User: The target is Dps, a bacterial protein that protects DNA during starvation, and the design is a 65-residue minibinder.

Target sequence: MTRATVKSSVPNVAVRTSTPSALNETSRERIVAALNERLAEGIDLHSQVKVAHWNVKGPGFPTLHPLFETFATALAQWNDELAERAVILGGTACGTTRIAARTSRLAELPLEVQRDVELAELLIARFDAFSEGLRDTRLMAEESGDIDTADLLTGILQQHEKHGWFLRATLGV

Starting binder: RPMSKLTPEERQRRMEEVEEFFEMMQESLEEYAEYDGLDPDSPEYKEARAYAEEMVARLLEIVAQ

The predicted pose of the binder on its target:
């Protein structure tokens, strides 16, 4: 824990009027826009994973039904983290379903596909697209000197990679 | 083939993750049989169990590398 000042009876003599952002305005705006693009994809993917969780059929049902719920729970948390980072950087979290629908690069999930392995293949493609966007945003954050955003995205990517590993293990079963 | 890509610590962590997944699957298979009225000897239950076991086997192959 960071030690707080113990001189409560001595006022801070010099306080700067504001702490400027470490990022210039252009970089901040680009990162906020990229975070909102990832947020839109995260909201869309969360919905697609829930749909797969509801509709999955076949011998893989007892396996994939709870696994998809695990993925959805993680995405909900990551969406919160992406949104709040955009706000911390001075932006607005743009996360309504209509915004996500027009912003997400993810392909629409065909609702008639309900077989376990086929659903897993569809989700893998979407997981890969989400990972690509996360990596692109992380690179942008790194190049701009926003290490805190890059660190956040690294944490999300590490967990998403684990989920992708599990999902890929279902192929060809 | 290259030497193992996992350190002993990474291998242990990955093994624990696979074990946790297998435990979740055992619970899910029991619920599936109960709610769908499946006999554990039925073809449907055996196929569902085989699916989960095959997935675990694939995960373990990666951990072994």
């Amino acid at each position: 824990m960071t030690r707080a000042t113990v001189k409560s009876s001595v006022p801070n003599v010099a306080v700067r009027t504001s702490t400027p952002s470490a990022l210039n305005e252009t970089s901040r705006e680009r990162i906020v826009a990229a975070l909102n693009e990832r947020l839109a994809e995260g909201i869309d993917l969360h919905s697609q994973v829930k749909v797969a969780h509801w509709n999955v059929k076949g011998p893989g049902f007892p396996t994939l039904h709870p696994l998809f719920e695990t993925f959805a729970t993680a995405l909900a948390q990551w969406n919160d983290e992406l949104a709040e980072r955009a706000v911390i950087l001075g932006g607005t979290a743009c996360g309504t379903t209509r915004i996500a629908a027009r912003t997400s690069r993810l392909a629409e999930l065909p609702l008639e596909v309900q077989r376990d392995v086929e659903l897993a293949e569809l989700l893998i493609a979407r997981f890969d697209a989400f990972s690509e966007g996360l990596r692109d945003t992380r690179l942008m954050a790194e190049e701009s000197g926003d290490i805190d955003t890059a660190d956040l995205l690294t944490g999300i990517l590490q967990q998403h990679e684990k989920h992708g590993w599990f999902l890929r293990a279902t192929l060809g079963v | 083939r290259p030497m193992s890509k996992l350190t002993p610590e990474e291998r242990q962590r990955r093994m624990e993750e696979v074990e946790e997944f297998f435990e979740m699957m055992q619970e899910s298979l029991e619920e599936y049989a109960e709610y769908d009225g499946l006999d554990p000897d039925s073809p449907e239950y055996k196929e569902a169990r085989a699916y989960a076991e095959e997935m675990v086997a694939r995960l373990l192959e990666i951990v072994a590398q």

What is the site like?

Expert: It is largely helical and nonpolar, including the target's Pro59 to Leu67, Val117, and Lys162 to Thr170. Two binder helices lie against it. All structures and outcomes here are computed predictions, not measurements.

User: The first trial mutates the starting binder with Arg14→Val + Tyr51→Asn + Val63→Leu. Arg14 and Val63 touch the target's Trp165, while Tyr51 reaches its Pro59, Gly60, Thr63, Asp116, Val117 and Val173. Is this predicted to improve binding, or is it a liability?

Expert: It's a large predicted liability, with no reliable bound structure. Losing the broad aromatic ring may matter, but the mutations cannot be separated. The start remains the working design.

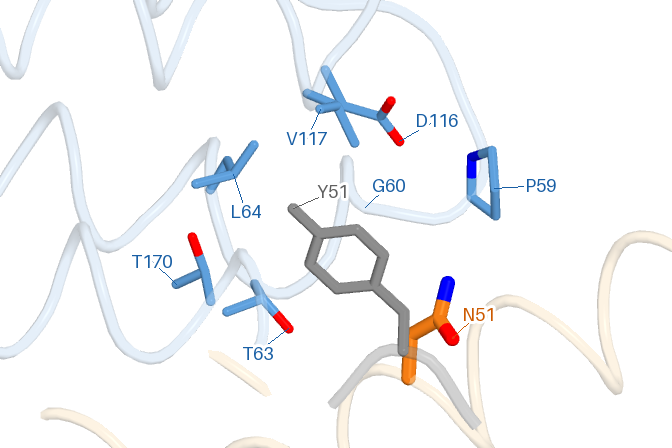
Binder Tyr51→Asn near the target's Pro59, Thr63 and Val117, with the old side chain gray, the new one orange and target residues blue. Here and below, any dashes link polar atoms that lie close in one sampled model; the discussion ignores those that don't recur across predictions.

User: Glu47 rests on the target's Pro59, and Leu59 on its Trp165, Phe166 and Ala169. Does Glu47→Leu + Leu59→Ala leave predicted affinity intact?

Expert: No, it drops sharply, and the placement becomes uncertain. Alanine may leave that hydrophobic patch uncovered, though either mutation could be responsible.

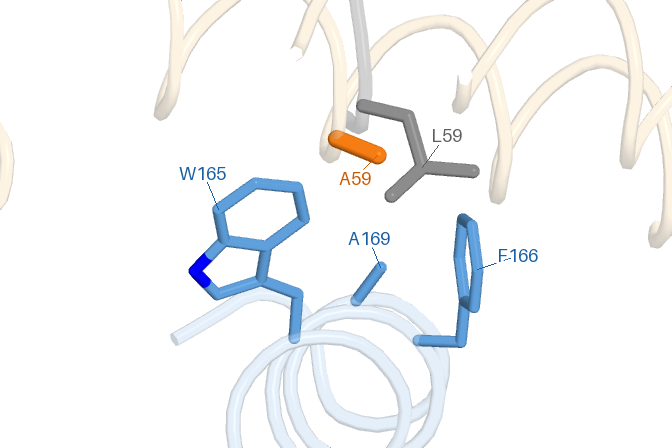
Binder Leu59→Ala beside the target's Trp165, Phe166 and Ala169.

User: Glu17, Glu47 and Ala48 touch the target's Lys162, Pro59 and Pro62, respectively. Does Glu17→Asp + Glu47→Tyr + Ala48→Lys make the modeled association less stable?

Expert: Yes, much less, and no convincing arrangement emerges. A shorter acid might miss the lysine, or the bulkier residues might crowd the prolines.

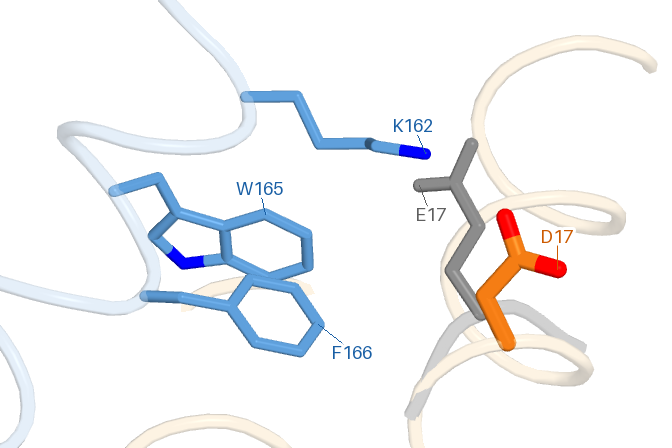
Binder Glu17→Asp, overlaid on the earlier pose, near the target's Lys162, Trp165 and Phe166.

User: Met55 lies against the target's Phe166, Ala169 and Thr170. Does Met55→Ala help or hurt predicted binding?

Expert: It helps, and this becomes the working design. Ala55 keeps Ala169 and Thr170. The binder's Tyr51 and Arg58 gain hydrogen bonds to the target backbone at Thr170 and Ala169, respectively, while releasing Val173 and Gly172. The smaller side chain probably lets the helix settle more snugly.

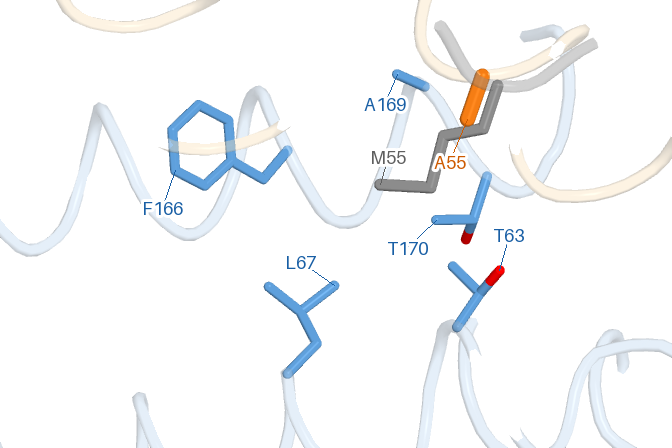
Binder Met55→Ala near the target's Phe166, Ala169 and Thr170.

User: Ala52 only grazes the target's Thr63. Does predicted affinity survive Ala52→Ile?

Expert: No, it falls steeply. Isoleucine still only grazes Thr63, while the binder's Met24 loses the target's Pro66 and its Met25 gains Leu67. Those shifts suggest that the added bulk disturbs how the binder's helices sit.

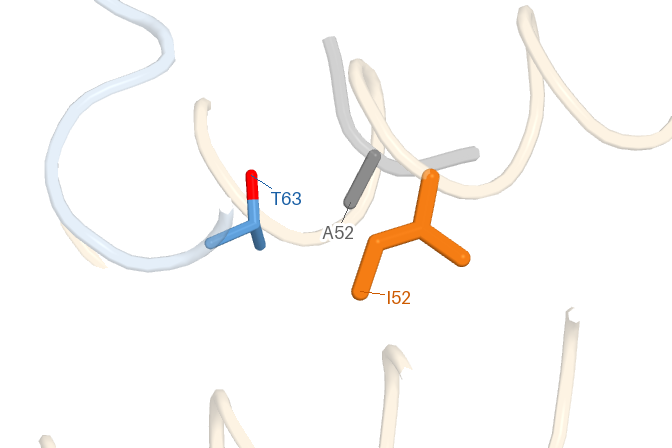
Binder Ala52→Ile beside the target's Thr63.

User: Phe21 touches the target's Leu67 and Phe166, Leu29 its Pro62, and Tyr51 its Pro59, Gly60, Thr63 and Thr170. Does Phe21→Tyr + Leu29→Ile + Tyr51→Asn destabilize the modeled complex?

Expert: Yes, greatly, leaving no trustworthy pose. Asn51 again accompanies a large loss, though a hydroxyl at 21 could also be unwelcome among nonpolar neighbors.

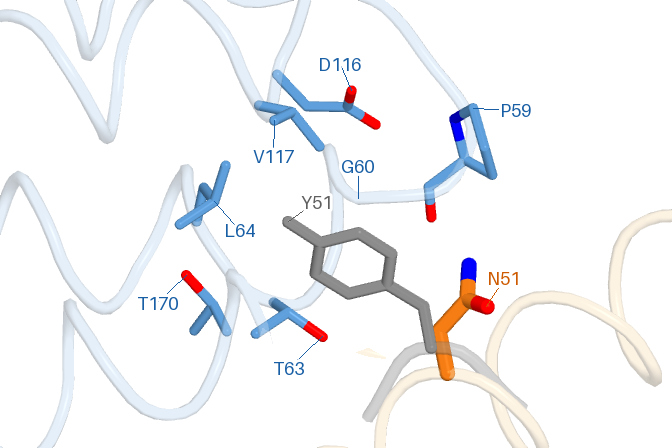
Binder Tyr51→Asn, overlaid on the earlier pose, near the target's Pro59, Thr63 and Thr170.

User: Arg1 has no lasting target contact, and Tyr51 has those same partners, including its hydrogen bond to Thr170. Is Arg1→Met + Tyr51→Phe a predicted gain or a liability?

Expert: A gain, and both mutations enter the working design. Phe51 gives up the hydrogen bond but keeps the packing and adds the target's Val117. Met1 makes no steady contact. The ring seems to matter more than the hydroxyl, although neither mutation is tested alone.

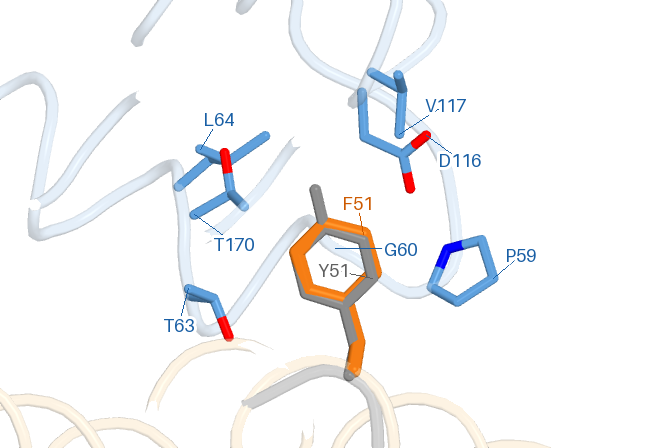
Binder Tyr51→Phe among the target's Pro59, Gly60, Thr63, Val117 and Thr170.

User: Phe21 meets the target's Leu67 and Phe166, Met24 its Pro66 and Leu67, and Phe51 the pocket just described. Does Phe21→Met + Met24→His + Phe51→Leu preserve computed affinity?

Expert: No, it drops heavily. Met21 keeps its partners, but His24 loses Leu67 and Leu51 retains only Pro59. An underfilled pocket is a plausible contributor.

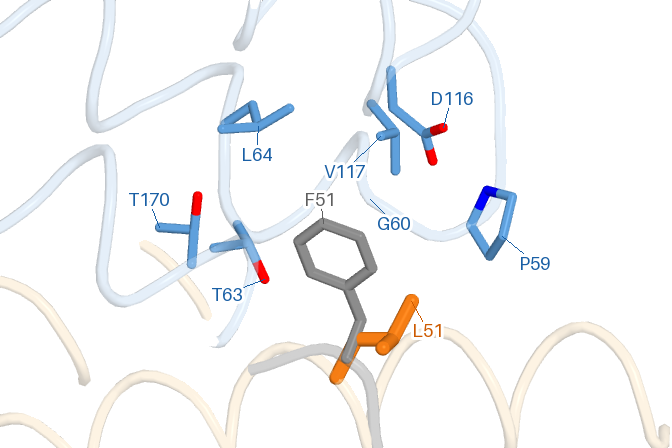
Binder Phe51→Leu near the target's Pro59, Thr63, Val117 and Thr170.

User: Glu20 forms a salt bridge with the target's Lys162, and Met25 touches its Thr63. Does Glu20→Leu + Met25→Trp weaken the predicted association?

Expert: Yes, severely. Leu20 loses contact, though the binder's Glu17 takes over the salt bridge. Trp25 still touches Thr63, but the binder's Phe51 loses Val117, so tryptophan may be wedging the surfaces apart.

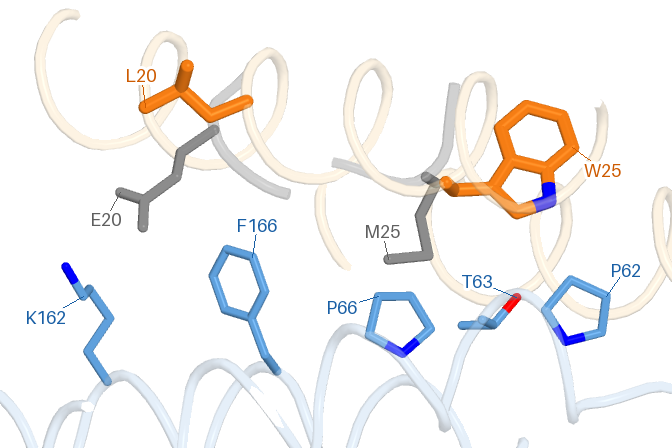
Binder Met25→Trp and Glu20→Leu near the target's Pro62, Thr63 and Lys162.

User: Glu17 contacts the target's Lys162 and Phe166, Glu47 its Pro59, and Ala52 just brushes its Thr63. Does Glu17→Tyr + Glu47→Leu + Ala52→Leu improve modeled binding or impair it?

Expert: It impairs it greatly, even though Tyr17 adds the target's Trp165 and the other two keep their contacts. The binder's Met24 loses Pro66, as with Ile52, hinting again at crowding. Removing an acid beside Lys162 may also cost something.

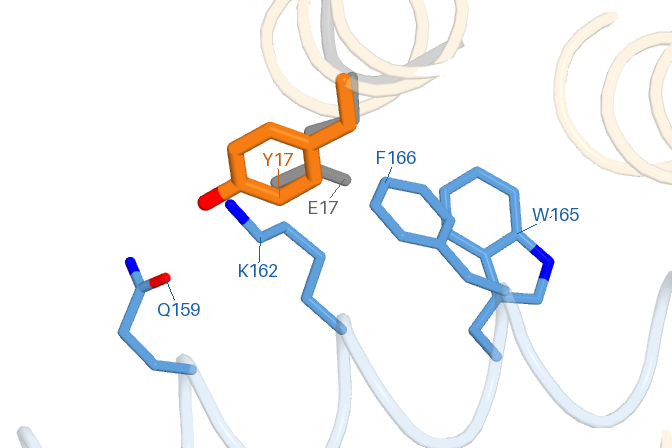
Binder Glu17→Tyr near the target's Lys162, Trp165 and Phe166.

User: Ser28 hydrogen-bonds to the backbone of the target's Pro62, Tyr32 rests on that proline, and Ile62 touches its Trp165. Does Ser28→Thr + Tyr32→Trp + Ile62→Asp leave predicted affinity intact?

Expert: It actually increases, so the working design takes all three. Thr28 trades its hydrogen bond for packing against Pro62 and Pro66, Trp32 stays on Pro62, and Asp62 hydrogen-bonds to Trp165 while still lying against it. The binder's Glu17 also gains a salt bridge to Lys162. Better proline coverage and a partner for the indole NH could both help.

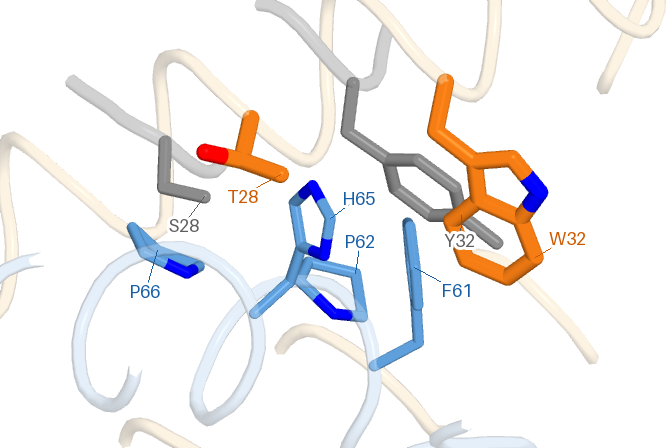
Binder Ser28→Thr and Tyr32→Trp near the target's Phe61, Pro62, His65 and Pro66.

User: Arg14 lies along the target's Lys162 and Trp165, while Glu61 has no steady partner. Does Arg14→Ile + Glu61→Ala make the computed association less stable?

Expert: No, stability is about the same, and the working design stands. Ile14 keeps only Trp165, and Ala61 stays clear. Arginine's charge appears dispensable here.

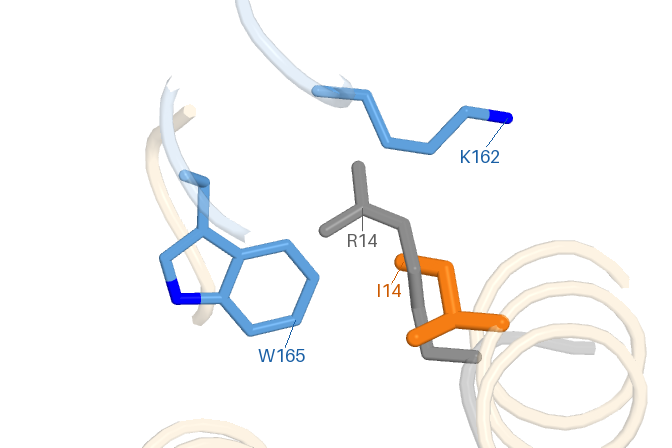
Binder Arg14→Ile beside the target's Lys162 and Trp165.

User: Ala33 sits clear of the target, and Ala52 skims its Thr63. Is Ala33→Ser + Ala52→Ile expected to benefit binding or harm it?

Expert: Predicted binding suffers. Ser33 stays clear and Ile52 now packs against Thr63, but the binder's Phe21, Met25 and Phe51 lose the target's Thr63, Pro62 and Leu64, respectively. Bulk at 52 again seems to displace its neighbors.

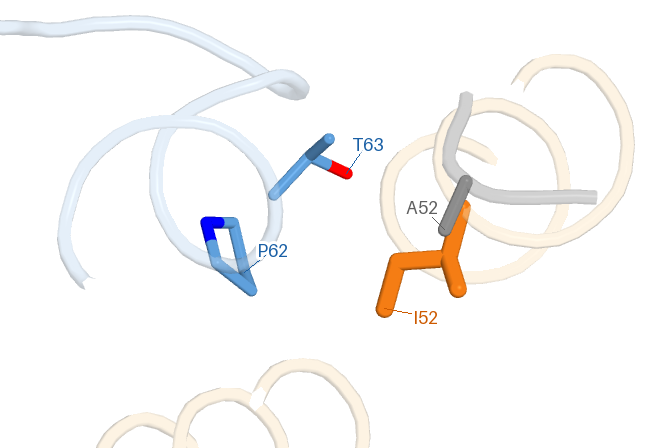
Binder Ala52→Ile near the target's Pro62 and Thr63.

User: Pro8 makes no regular contact with the target. Does Pro8→Ala maintain predicted affinity?

Expert: Yes, it is essentially intact, probably because alanine is likewise away from the interface. The working design keeps proline.

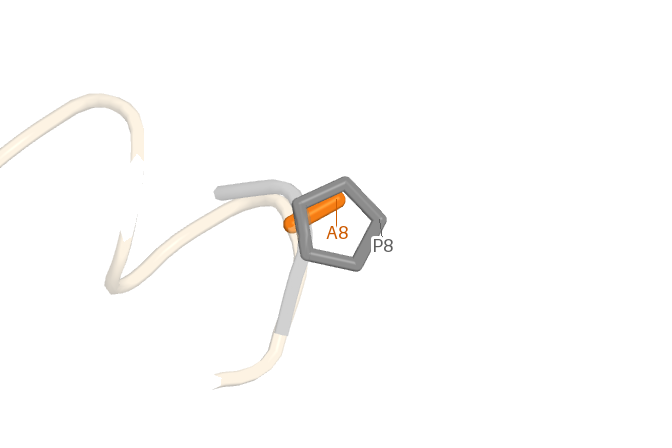
Binder Pro8→Ala, with no target residue close enough to draw.

User: Met3, in a loop, touches the target's Trp165, and Asp62 hydrogen-bonds to it. Does Met3→Phe + Asp62→Glu loosen the modeled association?

Expert: Yes, it becomes less stable. Phe3 loses steady contact, while Glu62 keeps both hydrogen bond and packing. The longer, more flexible acid may cost more to hold in place.

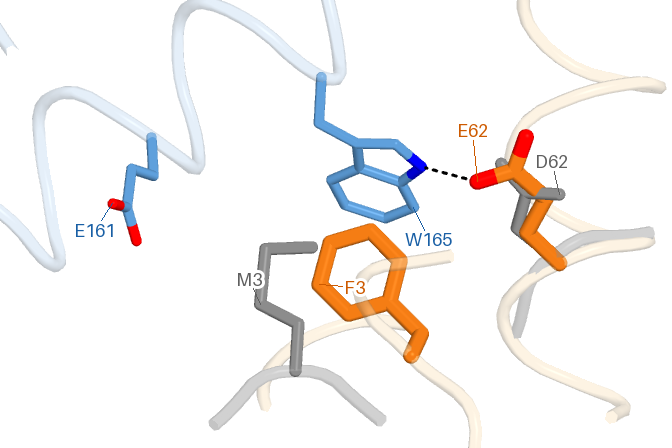
Binder Asp62→Glu and Met3→Phe near the target's Glu161 and Trp165.

User: Met15 has no steady contact, unlike Met3 and Asp62 on the target's Trp165. Does Met3→Phe + Met15→Ile + Asp62→Glu improve predicted binding, or is it a liability?

Expert: It's a liability. Ile15 stays clear and Glu62 keeps its contacts. This time Phe3 touches Trp165 while the binder's Arg14 loses it. Phe3 losing contact therefore cannot explain both results, and the cause remains unresolved.

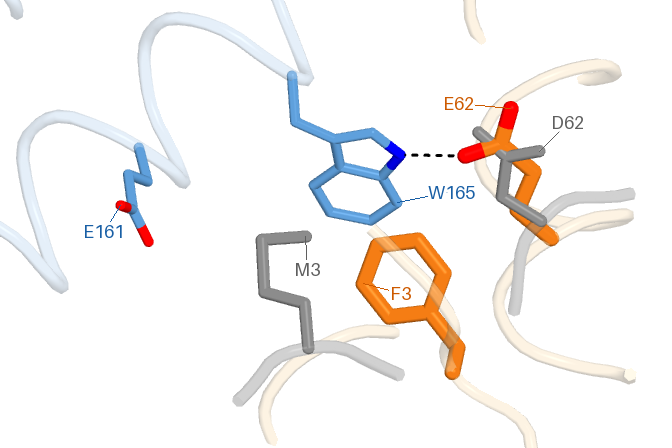
Binder Asp62→Glu and Met3→Phe beside the target's Glu161 and Trp165.

User: Leu59 nestles against the target's Trp165, Phe166 and Ala169. Does Leu59→Phe leave modeled affinity intact?

Expert: No, it plunges. Phe59 keeps those partners and the binder's Arg58 gains a hydrogen bond to the Thr170 backbone, but its Phe21, Met25 and Phe51 lose Thr63, Pro62 and Leu64. The ring probably pries the binder away, suggesting a close size requirement.

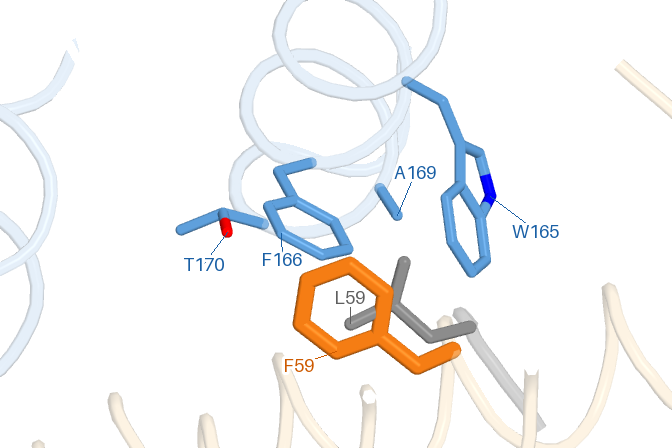
Binder Leu59→Phe against the target's Trp165, Phe166, Ala169 and Thr170.

User: Which design comes out best overall?

Expert: The one carrying Arg1→Met + Ser28→Thr + Tyr32→Trp + Tyr51→Phe + Met55→Ala + Ile62→Asp. It is predicted to bind far better than the start, with a confidently modeled interface.

Final binder: MPMSKLTPEERQRRMEEVEEFFEMMQETLEEWAEYDGLDPDSPEYKEARAFAEEAVARLLEDVAQ

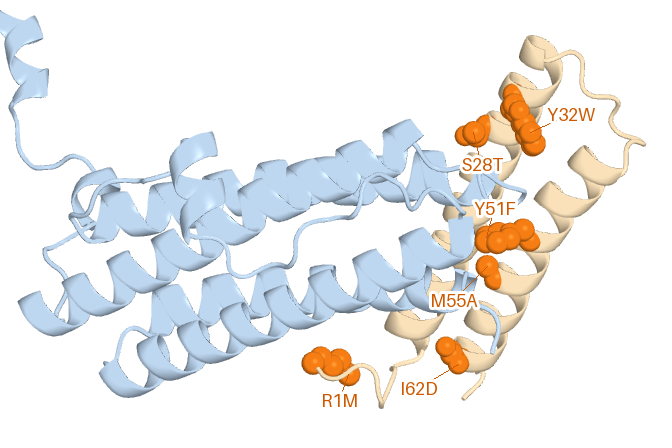
The final complex, with the target pale blue, the binder pale orange and side chains that differ from the start as orange spheres.

User: What does this target want from a binder?

Expert: The predictions favor closely fitted nonpolar packing. On the binder, that means an aromatic ring at 51 between the target's Pro59, Thr63, Val117 and Thr170, Phe21 against its Leu67 and Phe166, and a medium-sized leucine at 59 against its Trp165 and Phe166. Alanine suits both 52 and 55.

Around that core, the favored binder covers the target's Pro62 with Met25, Thr28 and Trp32, and offers Glu17 to Lys162 and Asp62 to Trp165. Binder positions 8, 14 and 61 look tolerant.

The clearest things to avoid are extra bulk at 52 and phenylalanine at 59. Smaller residues at 51 or 59, tryptophan at 25 and the Phe3 and Glu62 pair also fare poorly in the predictions, though only as parts of combined mutations.